Design review of a minibinder against a phage tail assembly chaperone

The site on this target, phage tail assembly chaperone protein E (also called 41 or 14), mixes aromatic and aliphatic side chains with charges of both signs. A binder has to cover the greasy surface while leaving each nearby charge a partner or access to water.

Target sequence: MLSRESILAADDLPREEVSIPEWNGTVFVQTMTGTERDRLEAAYNKEPGKDFRARMAVATVCDETGKRLFSEKDILPLGTKSAAALDRILEVAMRLSAFTKKDVDALEGNSNASPSEDSASSSH

Starting design, a helical minibinder of 85 residues: MSREEAIRRIRRLIAKAERRVRELEAEGAPEEVRREIEDVLAFLEYMLLRILAAGDNFYAGLSEEEIRAKSELIRRILDELERAL

All structures and outcomes here were computed, and no affinity measurement backs them. Each step made one mutation in the binder and was compared with the reference, the best design up to that point.

1. Leu52→Trp, in helix 2, sharply decreased predicted affinity. The leucine had rested against target Val104, whereas the tryptophan variant could not be placed reliably on the target. The indole was probably too bulky for this spot.

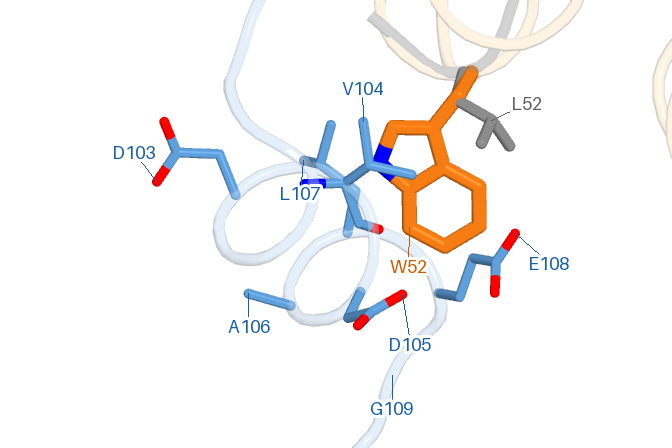
Leu52→Trp beside target residues Asp103 to Gly109, with the old side chain gray, the new one orange and the target's residues blue. Each close-up shows one of several predicted models, with close polar atoms joined by dashes; the text counts only contacts that most of the models share.

2. With Arg50→Tyr, also in helix 2, the design underperformed badly in silico. The arginine had formed a salt bridge with target Glu41, despite the like charge of target Arg37 nearby. Tyrosine gave no dependable binding mode, suggesting that the ion pair was worth more than any relief from repulsion.

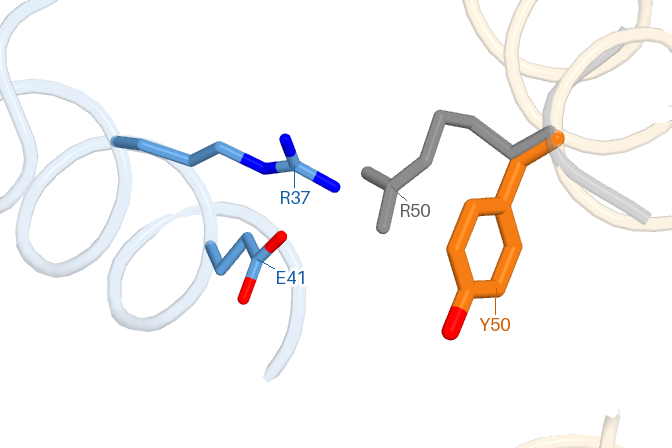
Arg50→Tyr with target Arg37 and Glu41.

3. Glu38→Arg, in helix 2, greatly increased predicted affinity and became the reference. The glutamate had only grazed target Arg53; the arginine packed against it, and binder Ala42 gained a contact there too. Charge alone would suggest the opposite result, but arginines can stack, and better packing may have outweighed the repulsion.

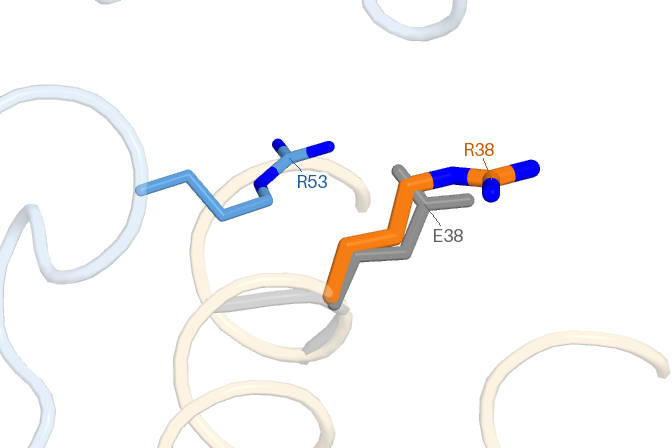
Glu38→Arg next to target Arg53.

4. The helix 2 variant Ala42→Met was expected to be a far weaker binder. Alanine had fitted against target Phe52 and Arg53, and with methionine no convincing complex emerged. The helix probably lay too close to the target here to admit a long side chain.

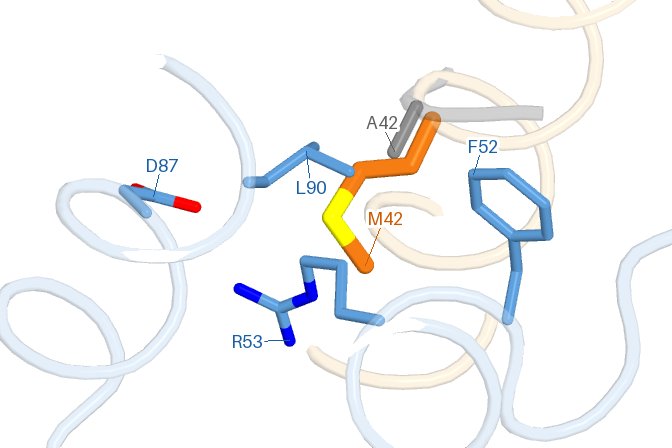
Ala42→Met among target Phe52, Arg53, Asp87 and Leu90.

5. Leu49→Met, in helix 2, left predicted affinity about the same and was not kept. Both side chains touched target Met94, while a second contact moved from target Ala98 to Ser97. One medium-sized hydrophobic residue apparently served as well as the other.

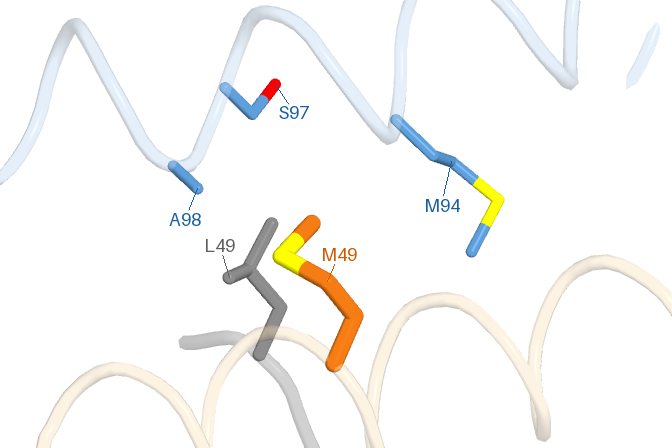
Leu49→Met with target Met94, Ser97 and Ala98.

6. Arg35→Ala, earlier in helix 2, performed on a par with the reference in silico and was set aside. Arginine had lain against target Gly79 and hydrogen-bonded to its backbone. The alanine instead made a backbone hydrogen bond to target Arg53, which may have offset the loss.

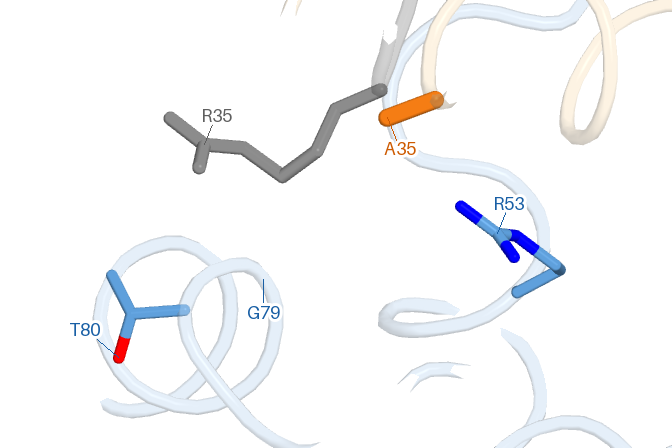
Arg35→Ala near target Arg53, Gly79 and Thr80.

7. After Ala53→Gly, late in helix 2, predicted affinity was essentially unchanged, and alanine stayed. Packing and a backbone hydrogen bond with target Lys101 gave way to glancing contacts with target Phe99 and Asp103. The methyl group seemed to contribute little.

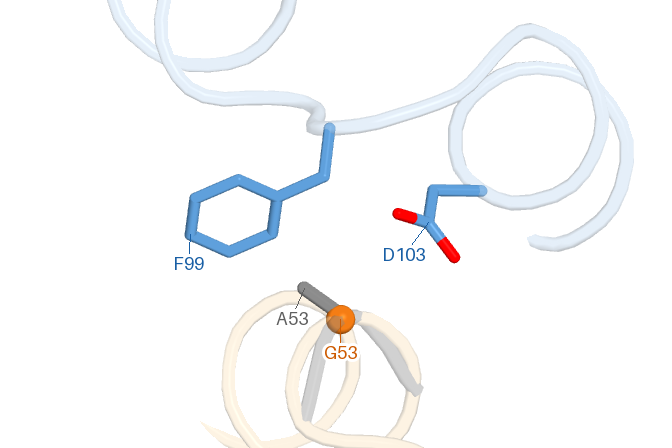
Ala53→Gly with target Phe99 and Asp103.

8. Leu52→Val made no real difference in silico, so the reference stood. In this reference the leucine had no consistent partner; valine met target Val104, and binder Arg11 gained a salt bridge to target Asp105. Taken with step 1, this suggested a position that tolerated modest aliphatic residues but not a large ring.

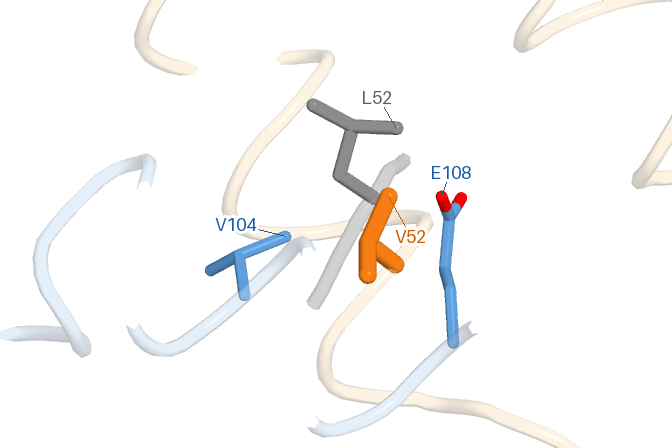
Leu52→Val near target Val104 and Glu108.

9. For Tyr46→Met, in the middle of helix 2, predicted affinity was much lower. The tyrosine had nestled among target Phe52, Met56 and Met94, and the variant had no well-defined position on the target. A flexible chain presumably could not fill this hydrophobic patch as a broad, rigid ring did.

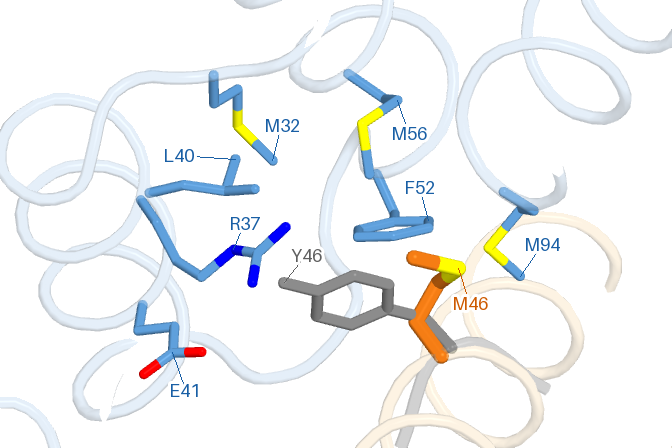
Tyr46→Met amid target residues including Phe52, Met56 and Met94.

10. Tyr46→Pro underperformed by a wide margin in silico. The same ring contacts were given up, and the modelled complex was again unreliable. Proline also lacks the amide hydrogen that a helix needs, so it may have distorted helix 2.

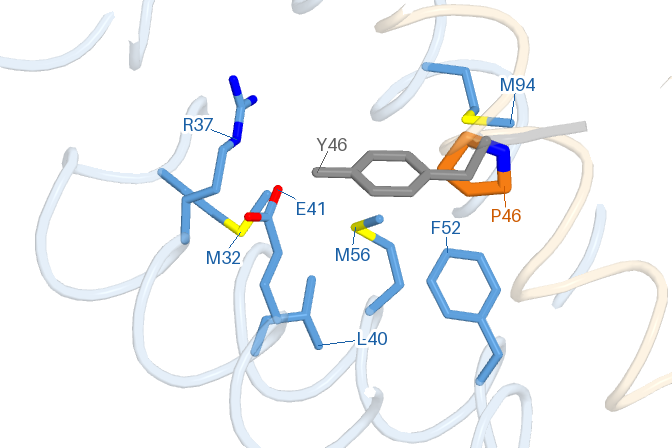
Tyr46→Pro amid target residues including Leu40, Glu41, Phe52 and Met56.

11. Leu81→Tyr, in helix 3, brought a large decrease in predicted affinity. Leucine had contacted target Pro48, and tyrosine reached target Tyr44 as well, but the binder shifted and its Phe43 lost contact with target Pro48. The larger side chain seems to have gained its contact at the expense of the overall fit.

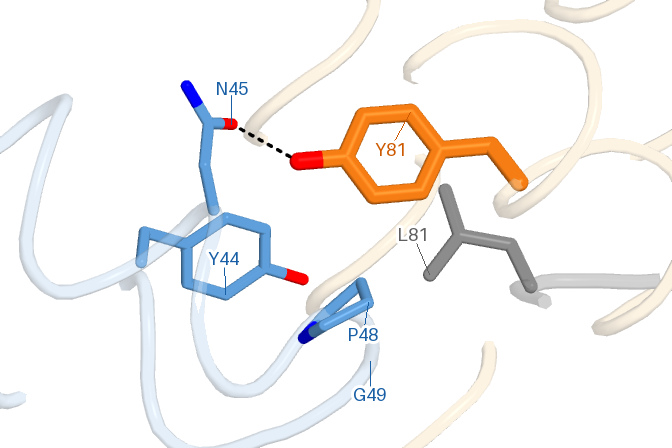
Leu81→Tyr with target Tyr44, Asn45, Pro48 and Gly49.

12. Phe43→Ile, in helix 2, was expected to give a much weaker binder. The ring had lain against target Tyr44, Pro48, Gly49 and Phe52, while isoleucine yielded no trustworthy arrangement. Its branching close to the backbone may have crowded this surface.

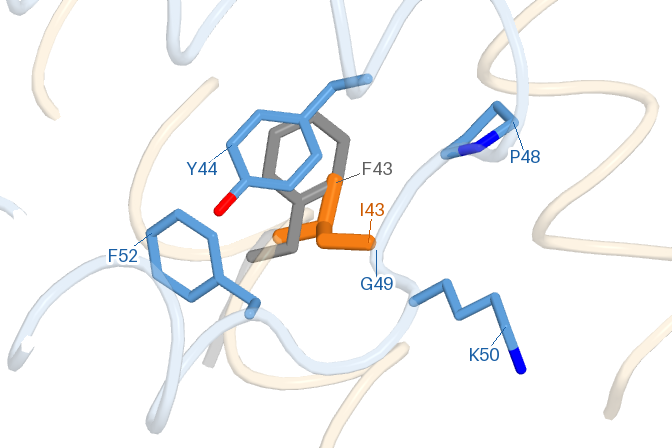
Phe43→Ile beside target Tyr44, Pro48, Gly49, Lys50 and Phe52.

13. Arg22→Ala, in helix 1, roughly matched the reference in silico and was not carried forward. Neither residue engaged the target consistently. Binder Arg35 lost its packing against target Gly79, at no evident cost.

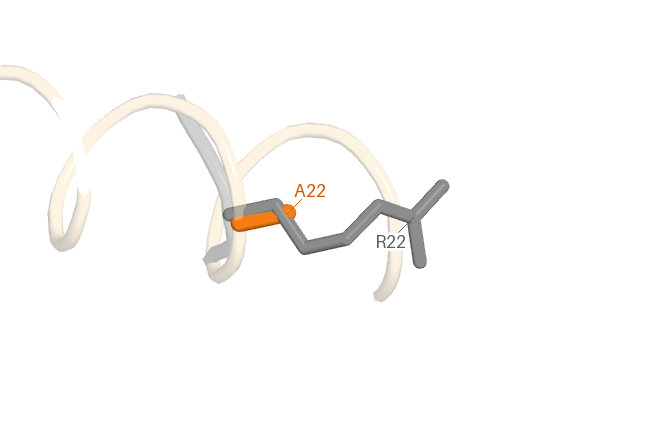
Arg22→Ala, with no target residue near enough to be drawn.

14. With Ala42→Gln, predicted affinity was lower. Glutamine kept the contacts with target Phe52 and Arg53 and added target Leu90, but probably pushed a polar amide into a tight, largely nonpolar space. As in step 4, a longer side chain fared worse than alanine.

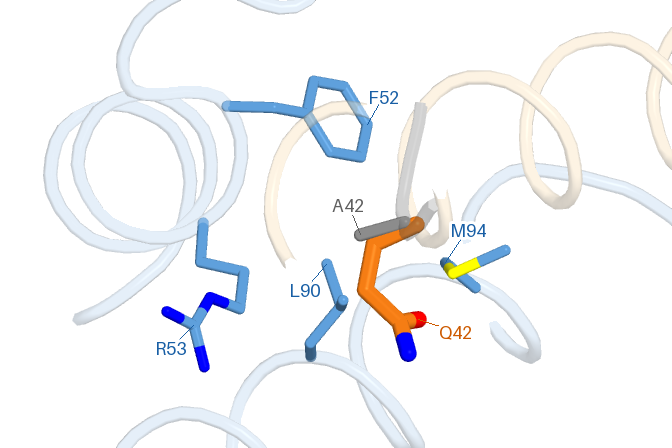
Ala42→Gln among target Phe52, Arg53, Leu90 and Met94.

15. Glu45→Lys, in helix 2, outperformed the reference in silico and replaced it. Either residue merely brushed target Met94, so direct contacts did not explain the gain. Elsewhere, binder Asp39 gained packing against target Arg53 and binder Leu49 against target Ser97, while binder Arg35 lost its packing with target Gly79. The helix may have settled a little differently.

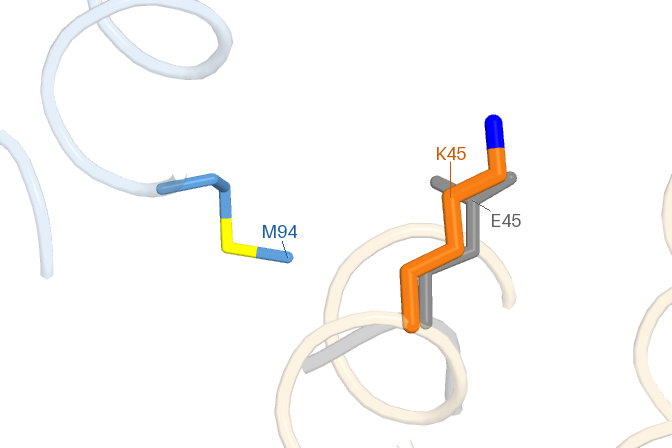
Glu45→Lys next to target Met94.

16. Arg35→Asp held predicted affinity about level and was not adopted. A hydrogen bond to the backbone of target Gly79 was exchanged for a salt bridge with target Arg53. Positive, neutral and negative residues had now all performed similarly here.

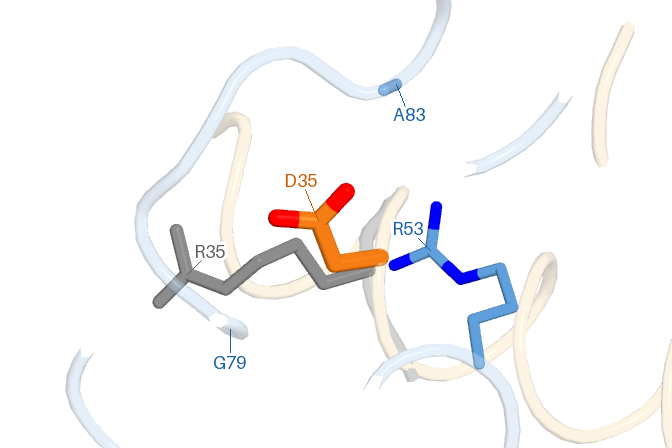
Arg35→Asp near target Arg53, Gly79 and Ala83.

17. Phe43→Gly increased predicted affinity and was kept. The ring's packing against target Tyr44, Pro48, Gly49 and Phe52 was replaced by a backbone hydrogen bond to Tyr44. Binder Met47 and Ile77 also closed onto that tyrosine, and binder Asp39 hydrogen-bonded to the backbone of target Phe52. Removing the side chain plausibly made room for target Tyr44, which the branched isoleucine of step 12 would not have done.

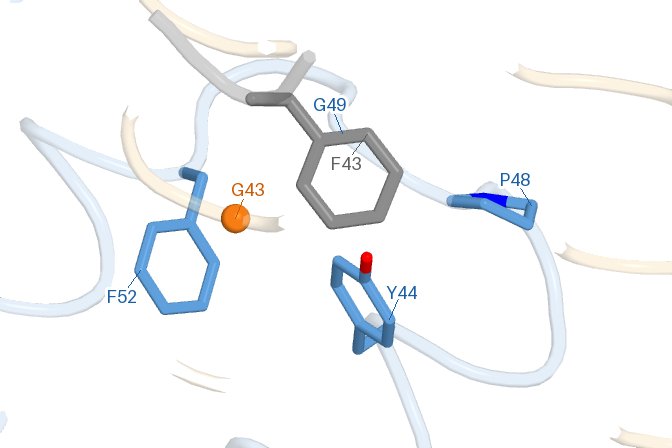
Phe43→Gly beside target Tyr44, Pro48, Gly49 and Phe52.

The best design of the series carried Glu38→Arg/Phe43→Gly/Glu45→Lys. It far outperformed the starting design in silico, and its interface was predicted with confidence.

Final sequence: MSREEAIRRIRRLIAKAERRVRELEAEGAPEEVRREIRDVLAGLKYMLLRILAAGDNFYAGLSEEEIRAKSELIRRILDELERAL

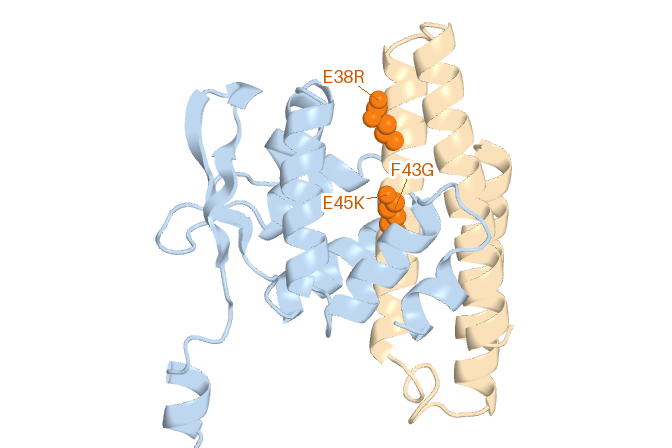
The whole final complex, with the target pale blue, the binder pale orange and the side chains that differ from the start as orange spheres.

The predictions favored an interface carried by binder helix 2. They preferred tyrosine at position 46, set against target Phe52, Met56 and Met94, and arginine at 50, paired with target Glu41. They also favored arginine at 38, which in the final model lay against target Arg53 and formed a salt bridge with target Asp87, and lysine at 45, which there touched target Leu107. Small residues did best at 42 and 43: alanine against target Phe52, and glycine beside target Tyr44. On helix 3, leucine at 81 suited target Pro48 better than tyrosine did.

Binder positions 22, 35, 49 and 53 tolerated the mutations tried, and 52 accepted valine. The predictions argued against long side chains at 42, isoleucine at 43, large aromatic rings at 52 or 81, and giving up the ring at 46 or the positive charge at 50.